Arginine and lysine make an awkward binding surface: they are flexible, greasy along the stem, and costly to strip of water at the charged tip. This site on a DUF488 family protein from the Terrabacteria group presented several of them, in a patch built largely from loops.

The target sequence was: MTSTQVRVQRVYDTRRADGGARVLVDRVWPRGISKKDLHLDDWNSDVAPSSGLRKWYGHDPGKFAEFRRRYHAELREPNARQALERLLDQARDGVLVLLTATKDVEHSHAAVLADLLQR

The starting antibody Fv was: VH: QVQLVQSGAEVKKPGSSVKVSCKASGYTSRNDFISWVRQAPGQGLEYLGTITPNSGSPNYNEKFKGRVTITADKSTSTAYMELSSLRSEDTAVYYCAREDANKYDYTIDTMVWGQGTMVTVSS VL: DVVMTQSPLSLPVTLGQPASISCRSSQSLVDNDGDSQLYWFQQRPGQSPRRLIYKVSNRDSGVPDRFSGSGSGTDFTLKISRVEAEDVGVYYCMQIRGSPDTFGQGTKLEIK

Computed backbone of the complex, before any changes:
Amino acid sequence: MTSTQVRVQRVYDTRRADGGARVLVDRVWPRGISKKDLHLDDWNSDVAPSSGLRKWYGHDPGKFAEFRRRYHAELREPNARQALERLLDQARDGVLVLLTATKDVEHSHAAVLADLLQR
Amino acid sequence: QVQLVQSGAEVKKPGSSVKVSCKASGYTSRNDFISWVRQAPGQGLEYLGTITPNSGSPNYNEKFKGRVTITADKSTSTAYMELSSLRSEDTAVYYCAREDANKYDYTIDTMVWGQGTMVTVSS
Amino acid sequence: DVVMTQSPLSLPVTLGQPASISCRSSQSLVDNDGDSQLYWFQQRPGQSPRRLIYKVSNRDSGVPDRFSGSGSGTDFTLKISRVEAEDVGVYYCMQIRGSPDTFGQGTKLEIK
Repeated sequence: MTSTQVRVQRVYDTRRADGGARVLVDRVWPRGISKKDLHLDDWNSDVAPSSGLRKWYGHDPGKFAEFRRRYHAELREPNARQALERLLDQARDGVLVLLTATKDVEHSHAAVLADLLQR
Repeated sequence: QVQLVQSGAEVKKPGSSVKVSCKASGYTSRNDFISWVRQAPGQGLEYLGTITPNSGSPNYNEKFKGRVTITADKSTSTAYMELSSLRSEDTAVYYCAREDANKYDYTIDTMVWGQGTMVTVSS
Repeated sequence: DVVMTQSPLSLPVTLGQPASISCRSSQSLVDNDGDSQLYWFQQRPGQSPRRLIYKVSNRDSGVPDRFSGSGSGTDFTLKISRVEAEDVGVYYCMQIRGSPDTFGQGTKLEIK
């Protein structure tokens, strides 16, 4: 069941979302994209999975279930939890677009966040 | 392995334009970056810009904004760099380089360079 | 622009001896992961550049272990423990932390 209030978009898509807050949820800035071209309202880097978790995952879809479990655990830590609460507040205020450089959006941390934000 | 083959050397007059191609063999990644770097004779390396071939979204060195256009054609696995309003100072070898961005975390784990394209601007 | 300053610009070395190249950035290269975005390239005479080191100290595939990188923040070093004839060329540091990407001036390594 999908809400229209939270959407996920790759930073490398040329389409612009109409309205809503645009929040980058990657830990590091996407290569090859300027701040001007991204039309960003916020960069919430603290909500992103740890460097170690990302390296272990390697964007392998076969690991996605375990990645989701480990990422949920990381989101309980104080800094990540505060970052998640900011996203929850933004989702209550209207349309929220989660931006990521991740190639396979459906098996990304952004997809995990979108599911959490629509509970 | 990915190889990058660039178009041949060009001799141009001041005020004209040049378009250099960079064709990738084995080009399979949707997030591969193609970067363009030039090297004037006896000088160091200078970054021009970067594009992802799938999205066609270029990022330019502001020093060249308005004169450089970087594009890509996914169907032919080819990136292009066009430099307009050429000056003698633009005489250089122009390189393309491929970076794999699959890991999304900026880590460059494979990098391949084209052979270079000499562009000579003389009257 | 982030200015990258290399020293020395010319480095004559006796075959079999160590070599050391310094690179300094005008601002910190540390990203949000705590990694410094500093890279080393080699350009042999008549050839395209080749990446040697990524993120300060990680050797690229196929790079001999006589090459090593170190440093953090704004101060970085490339070392060659024992120079071989094939190491002749120009070495560049590069940063991608700030926009645009910028290179050092290059260090020309020669066998004396």

HC and LC denote the binder's heavy and light chains, each numbered sequentially rather than by an antibody scheme. Every structure and effect on binding here was computed, not measured. Each candidate was made from, and compared with, the best design so far, called the template.

## Candidate 1: LC D33Q

The affinity of LC D33Q was estimated to be lower than the template's. LC Asp33 had formed salt bridges with target Arg27 and Arg54. Glutamine lacks the charge for these, a plausible cause, although the candidate could not be placed reliably on the target.

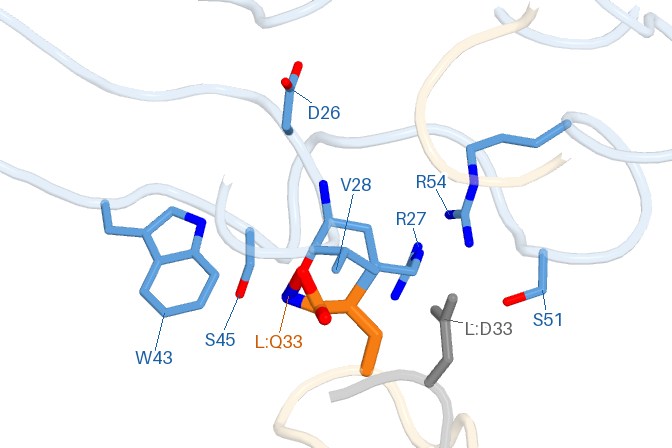
LC D33Q is shown near target Arg27 and Arg54, with the old side chain gray, the new one orange and target residues blue. Only one of the repeated predictions is pictured each time, with dashes for its possible hydrogen bonds; the text goes by what most predictions agree on, which may be fewer bonds.

## Candidate 2: HC F33E+T50Y

The HC F33E+T50Y form was predicted to grip the target less tightly. HC Phe33 had rested against target Tyr12 and Arg31, while HC Thr50 only grazed Arg31. No dependable pose emerged, so losing one ring could not be distinguished from crowding by another.

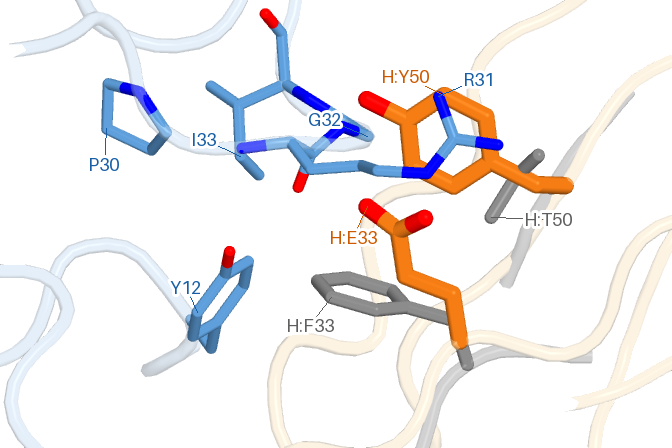
HC F33E+T50Y is laid onto the template's pose beside target Tyr12 and Arg31.

## Candidate 3: HC E99Y

Against HC E99Y, the template was expected to remain the better binder. The mutation removed the carboxylate that paired with target Arg31. Tyrosine apparently offered no adequate substitute, though its placement was uncertain.

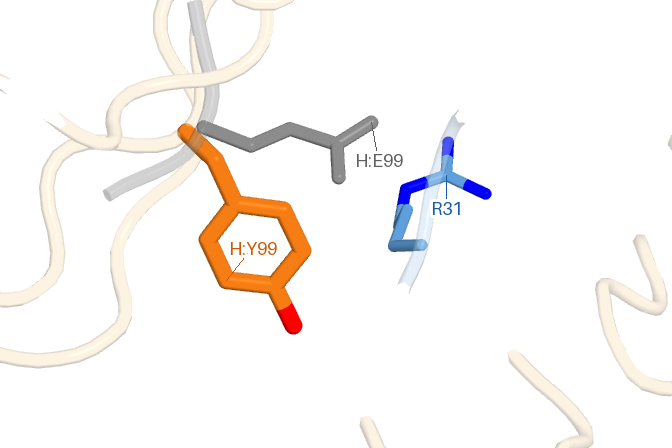
HC E99Y is overlaid on the template's pose next to target Arg31.

## Candidate 4: LC D33F

The binder was changed by LC D33F, and predicted binding suffered. Again the complex was too uncertain to read. With both a polar amide and an aromatic ring faring worse than aspartate, the charge facing target Arg27 and Arg54 seemed to be what mattered.

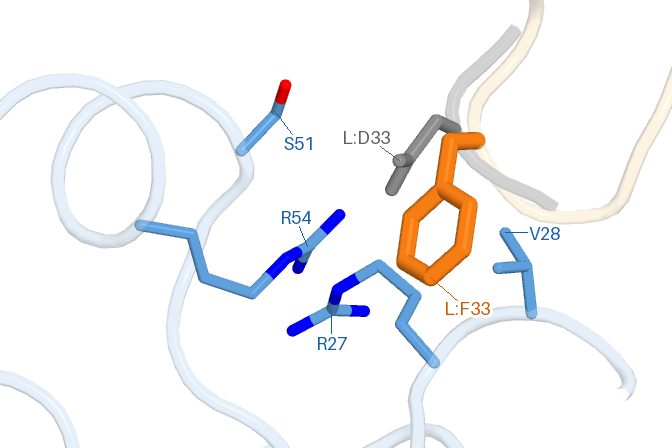
LC D33F is superimposed on the template's pose near target Arg27, Val28 and Arg54.

## Candidate 5: HC N54E+A101Y

HC N54E+A101Y registered a large rise in predicted affinity. Neither original residue had made steady contact. Now HC Glu54 formed a salt bridge with target Arg10, and HC Tyr101 lay against target Arg31.

The pose also shifted: HC Lys103 met target Ala101, while HC Tyr106 hydrogen-bonded to the backbone of target Arg27 and leaned on Arg54. The gain could not be assigned to either mutation alone, and both entered the template.

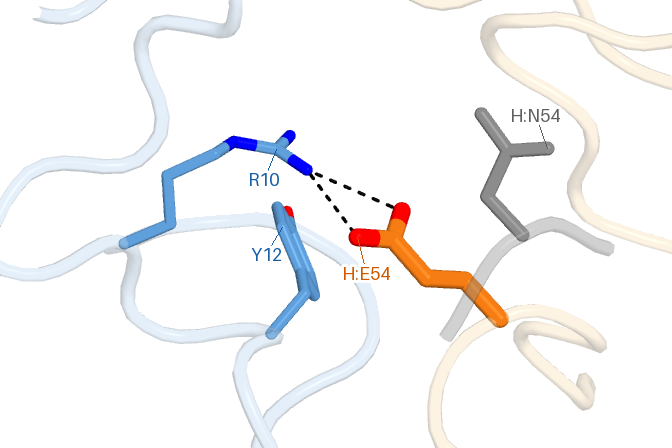
HC N54E is shown with target Arg10 and Tyr12.

## Candidate 6: HC R30K+E99L

The HC R30K+E99L candidate was modelled as associating less readily than the new template. HC position 30 lost only a glancing contact with target Lys103, whereas HC Leu99 gave up the salt bridge to target Arg31 and scarcely reached it. The lost bridge was the likelier cause, given the result for HC E99Y.

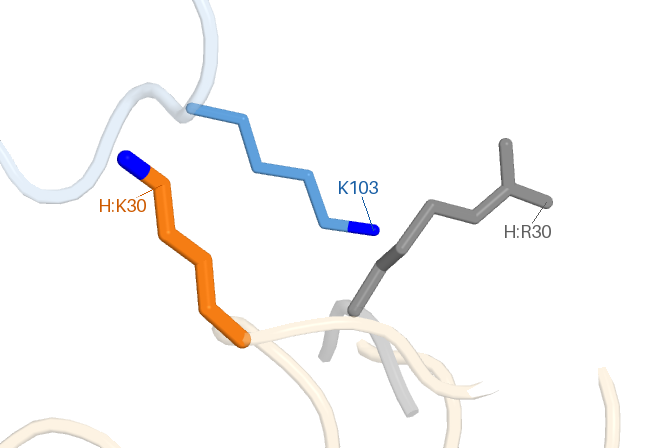
HC R30K is shown beside target Lys103.

## Candidate 7: HC E54G + LC D101P

Estimated affinity for HC E54G + LC D101P fell below the template's. HC Gly54 lost the salt bridge to target Arg10 and merely brushed Tyr12. LC Asp101 had paired with target Arg31, but proline made no lasting contact. Either loss could have contributed, as could the unusual backbone preferences of glycine and proline.

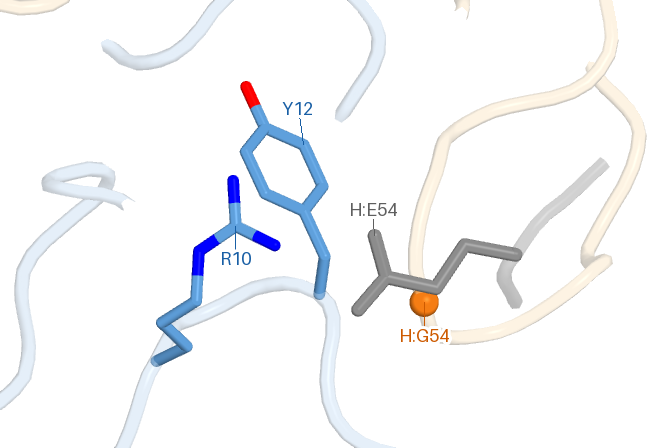
HC E54G appears with target Arg10 and Tyr12.

## Candidate 8: HC E54V

With HC E54V alone, the binder was predicted to hold the target less tightly. Valine traded the salt bridge to target Arg10 for faint contact with Tyr12 and Thr14. This single mutation supported a role for HC Glu54 itself, probably through its charge and reach.

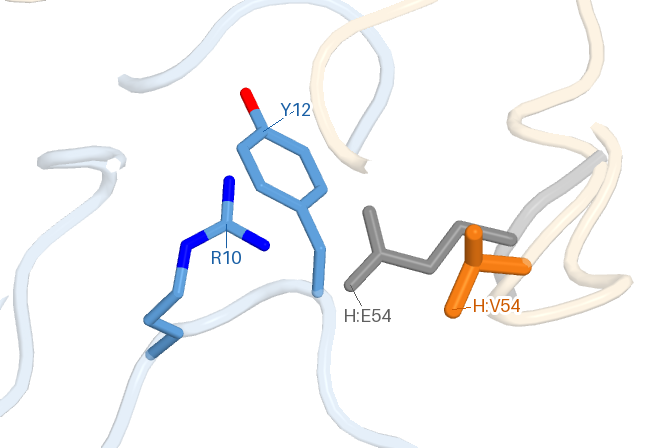
HC E54V is drawn alongside target Arg10 and Tyr12.

## Candidate 9: LC D101W

Adopting LC D101W was expected to give a poorer binder than the template. Tryptophan lay against target Arg31, but the salt bridge was gone, as was the contact between LC Ile96 and that arginine. Aromatic rings can interact well with arginine, yet here that seemed a poor exchange for a carboxylate.

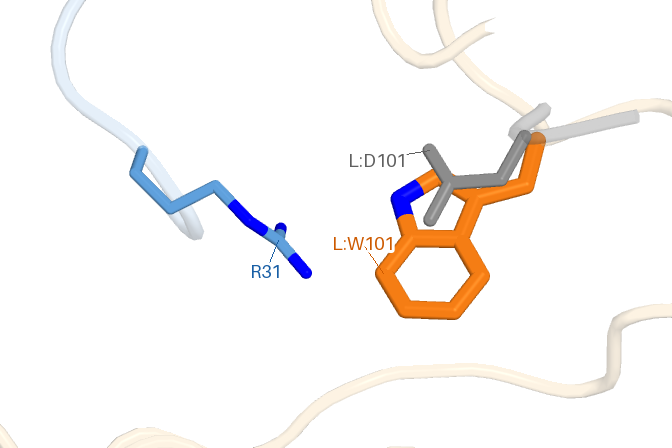
LC D101W is shown next to target Arg31.

## Candidate 10: HC T52L

The HC T52L mutation enhanced predicted binding. Threonine and leucine both sat against target Tyr12, so no new partner explained the gain. The larger, nonpolar leucine may simply have covered the ring better. It was carried forward in the template.

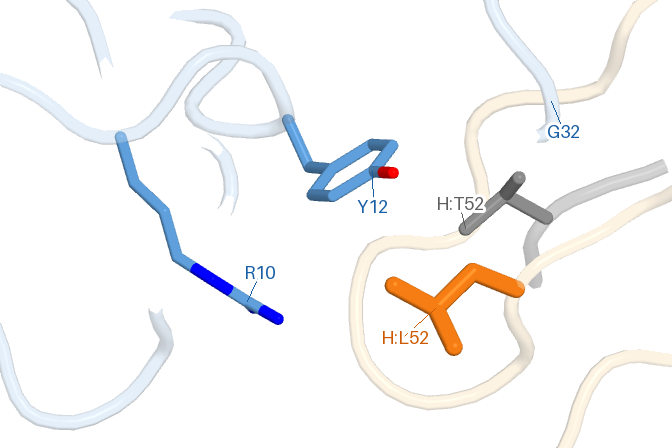
HC T52L appears among target Arg10, Tyr12 and Gly32.

## Candidate 11: HC K103D

For HC K103D, computed affinity went up. HC Lys103 had touched target Tyr12 and Ala101, but held its positive charge close to Arg10. Aspartate instead hydrogen-bonded to target His59 and the backbone of target Lys103, and contacted Thr102.

Nearby, HC Asn31 gained a hydrogen bond to target Arg10, and HC Tyr104 exchanged target Tyr57 and Thr102 for Arg54 and Lys55. Relief of repulsion and new hydrogen bonds probably both helped. This candidate became the template.

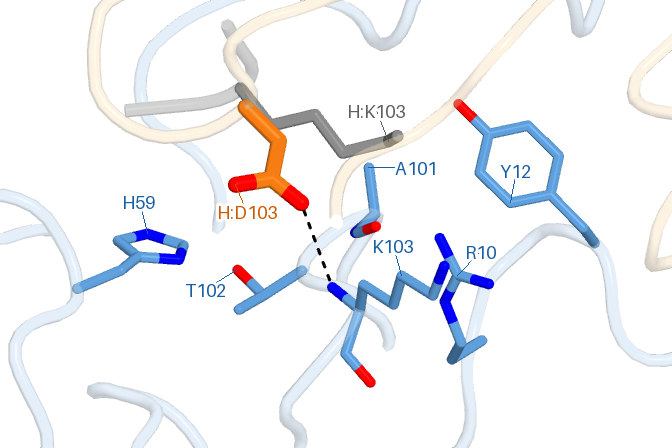
HC K103D is shown with target Arg10, His59, Thr102 and Lys103.

## Candidate 12: LC N32W

The LC N32W candidate was predicted to associate less readily than the template. LC Asn32 had hydrogen-bonded to target Ser45 and the backbone of Arg27. Tryptophan spread across target Arg27, Val28, Trp29 and Trp43 but made neither bond. HC Tyr104 also lost touch with target Arg54 and Lys55, and HC Tyr106 with target Asp26. Broader local packing apparently did not repay these losses.

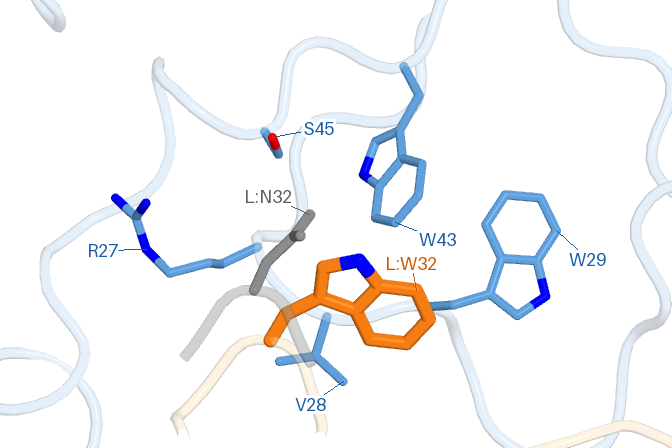
LC N32W is drawn with target Arg27, Val28, Trp29, Trp43 and Ser45.

## Candidate 13: HC Y104P

The affinity of HC Y104P was estimated to be far below the template's. HC Tyr104 had lain across target Arg54, Lys55, Gly58 and His59. Proline kept the hydrogen bond from its backbone to target Arg54 but packed only against His59. The lost surface was a likely cause, perhaps compounded by proline constraining the loop.

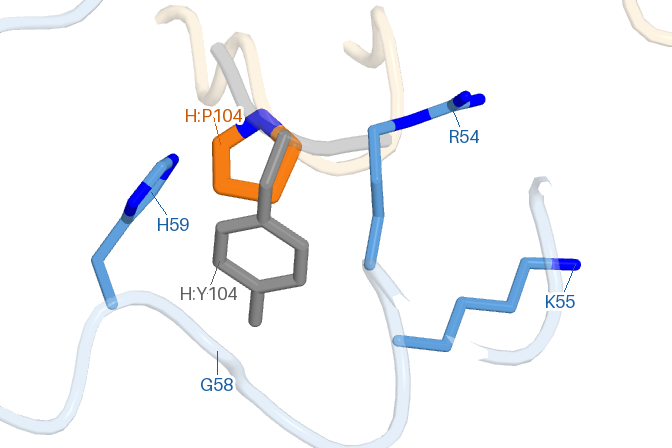
HC Y104P is shown against target Arg54, Lys55, Gly58 and His59.

## Candidate 14: HC Y104E + LC N32V

The HC Y104E + LC N32V form had a much weaker predicted grip. HC Glu104 kept the backbone bond and hydrogen-bonded to target His59, but no longer packed against Arg54 or Lys55. Its neighbor HC Asp103 lost its hold on target His59, Thr102 and Lys103, possibly because the adjacent acids competed.

LC Val32 touched target Arg27 and Val28 without asparagine's hydrogen bonds. New contacts from HC Tyr106 and LC Asp33 evidently did not compensate, and each mutation's share of the decline remained unknown.

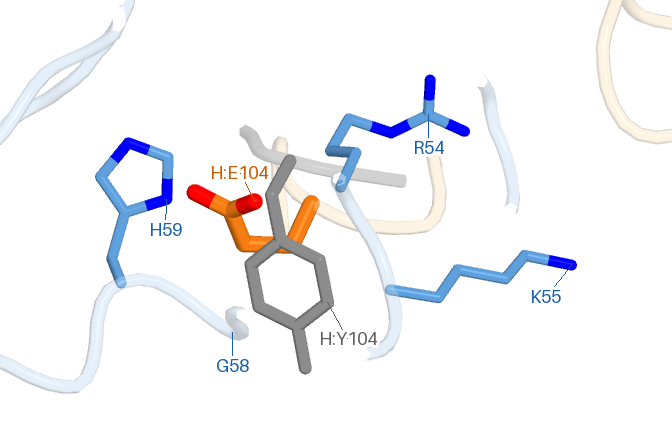
HC Y104E appears beside target Arg54, Lys55, Gly58 and His59.

## Candidate 15: HC F33V + LC D31M

Set against HC F33V + LC D31M, the template was expected to bind better. HC Val33 still reached target Arg31 but lost Tyr12, while LC Met31 contacted target Val28 as aspartate had. Among other shifts, HC Ser55 left target Tyr12, and HC Arg30 gained contact with target Arg10 at the price of bringing like charges together. Uncovering Tyr12 was a plausible cause, though neither mutation was tested alone.

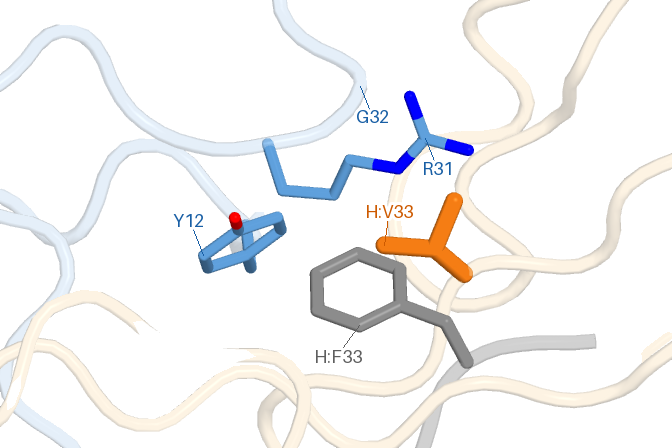
HC F33V is shown with target Tyr12, Arg31 and Gly32.

## Candidate 16: HC N59Y

Introducing HC N59Y had essentially no net effect on predicted binding. Tyrosine retained asparagine's contacts with target Gly32 and Ile33 and extended to Ser34. The extra reach apparently added little, and the template was kept.

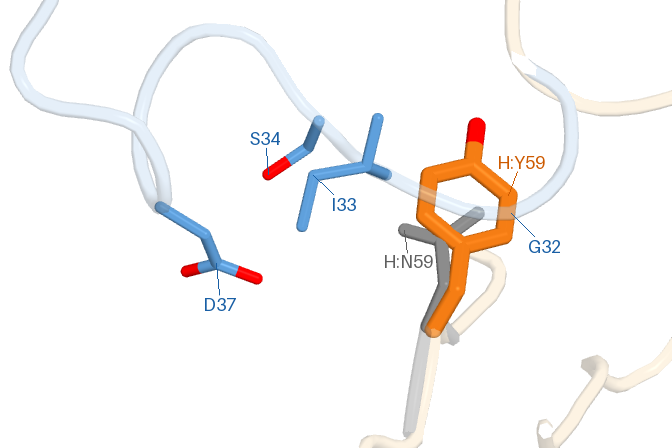
HC N59Y is drawn near target Gly32, Ile33 and Ser34.

## What the predictions favored

The best design was candidate 11, which carried HC T52L+N54E+A101Y+K103D and was predicted to bind far better than the start.

Its sequence was: VH: QVQLVQSGAEVKKPGSSVKVSCKASGYTSRNDFISWVRQAPGQGLEYLGTILPESGSPNYNEKFKGRVTITADKSTSTAYMELSSLRSEDTAVYYCAREDYNDYDYTIDTMVWGQGTMVTVSS VL: DVVMTQSPLSLPVTLGQPASISCRSSQSLVDNDGDSQLYWFQQRPGQSPRRLIYKVSNRDSGVPDRFSGSGSGTDFTLKISRVEAEDVGVYYCMQIRGSPDTFGQGTKLEIK

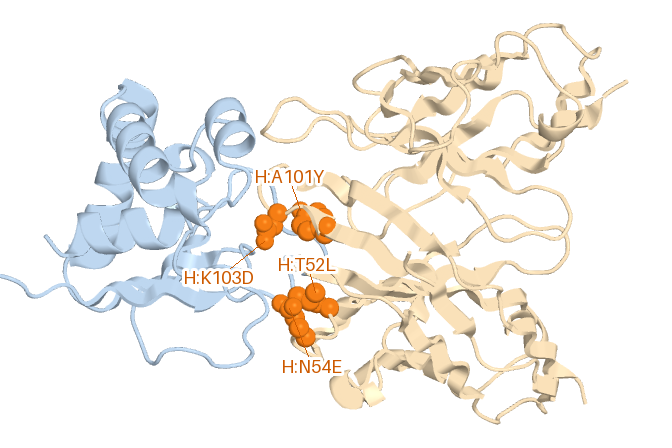
The final complex is shown with the target pale blue, the binder pale orange and the side chains that differ from the start as orange spheres.

Above all, the predictions favored carboxylates facing the target's basic residues: HC Glu54 for Arg10 and Lys103, HC Glu99 and LC Asp101 for Arg31, and LC Asp33 for Arg54. They also favored small hydrogen-bonding side chains where the target offered its backbone, with HC Asp103 beside target Lys103 and LC Asn32 beside target Arg27.

Around these polar anchors, the preferred surface was aromatic or nonpolar. HC Tyr104 covered target Arg54, Lys55, Gly58 and His59, and HC Leu52 met target Tyr12. HC Phe33 and HC Tyr101 supplied rings against target Arg31, although both were only varied alongside other mutations.

The changes to avoid were trading a salt bridge or hydrogen bond for bulk, placing positive charge near target Arg10, and removing the ring of HC Tyr104. Touching more of the target did not by itself improve predicted binding.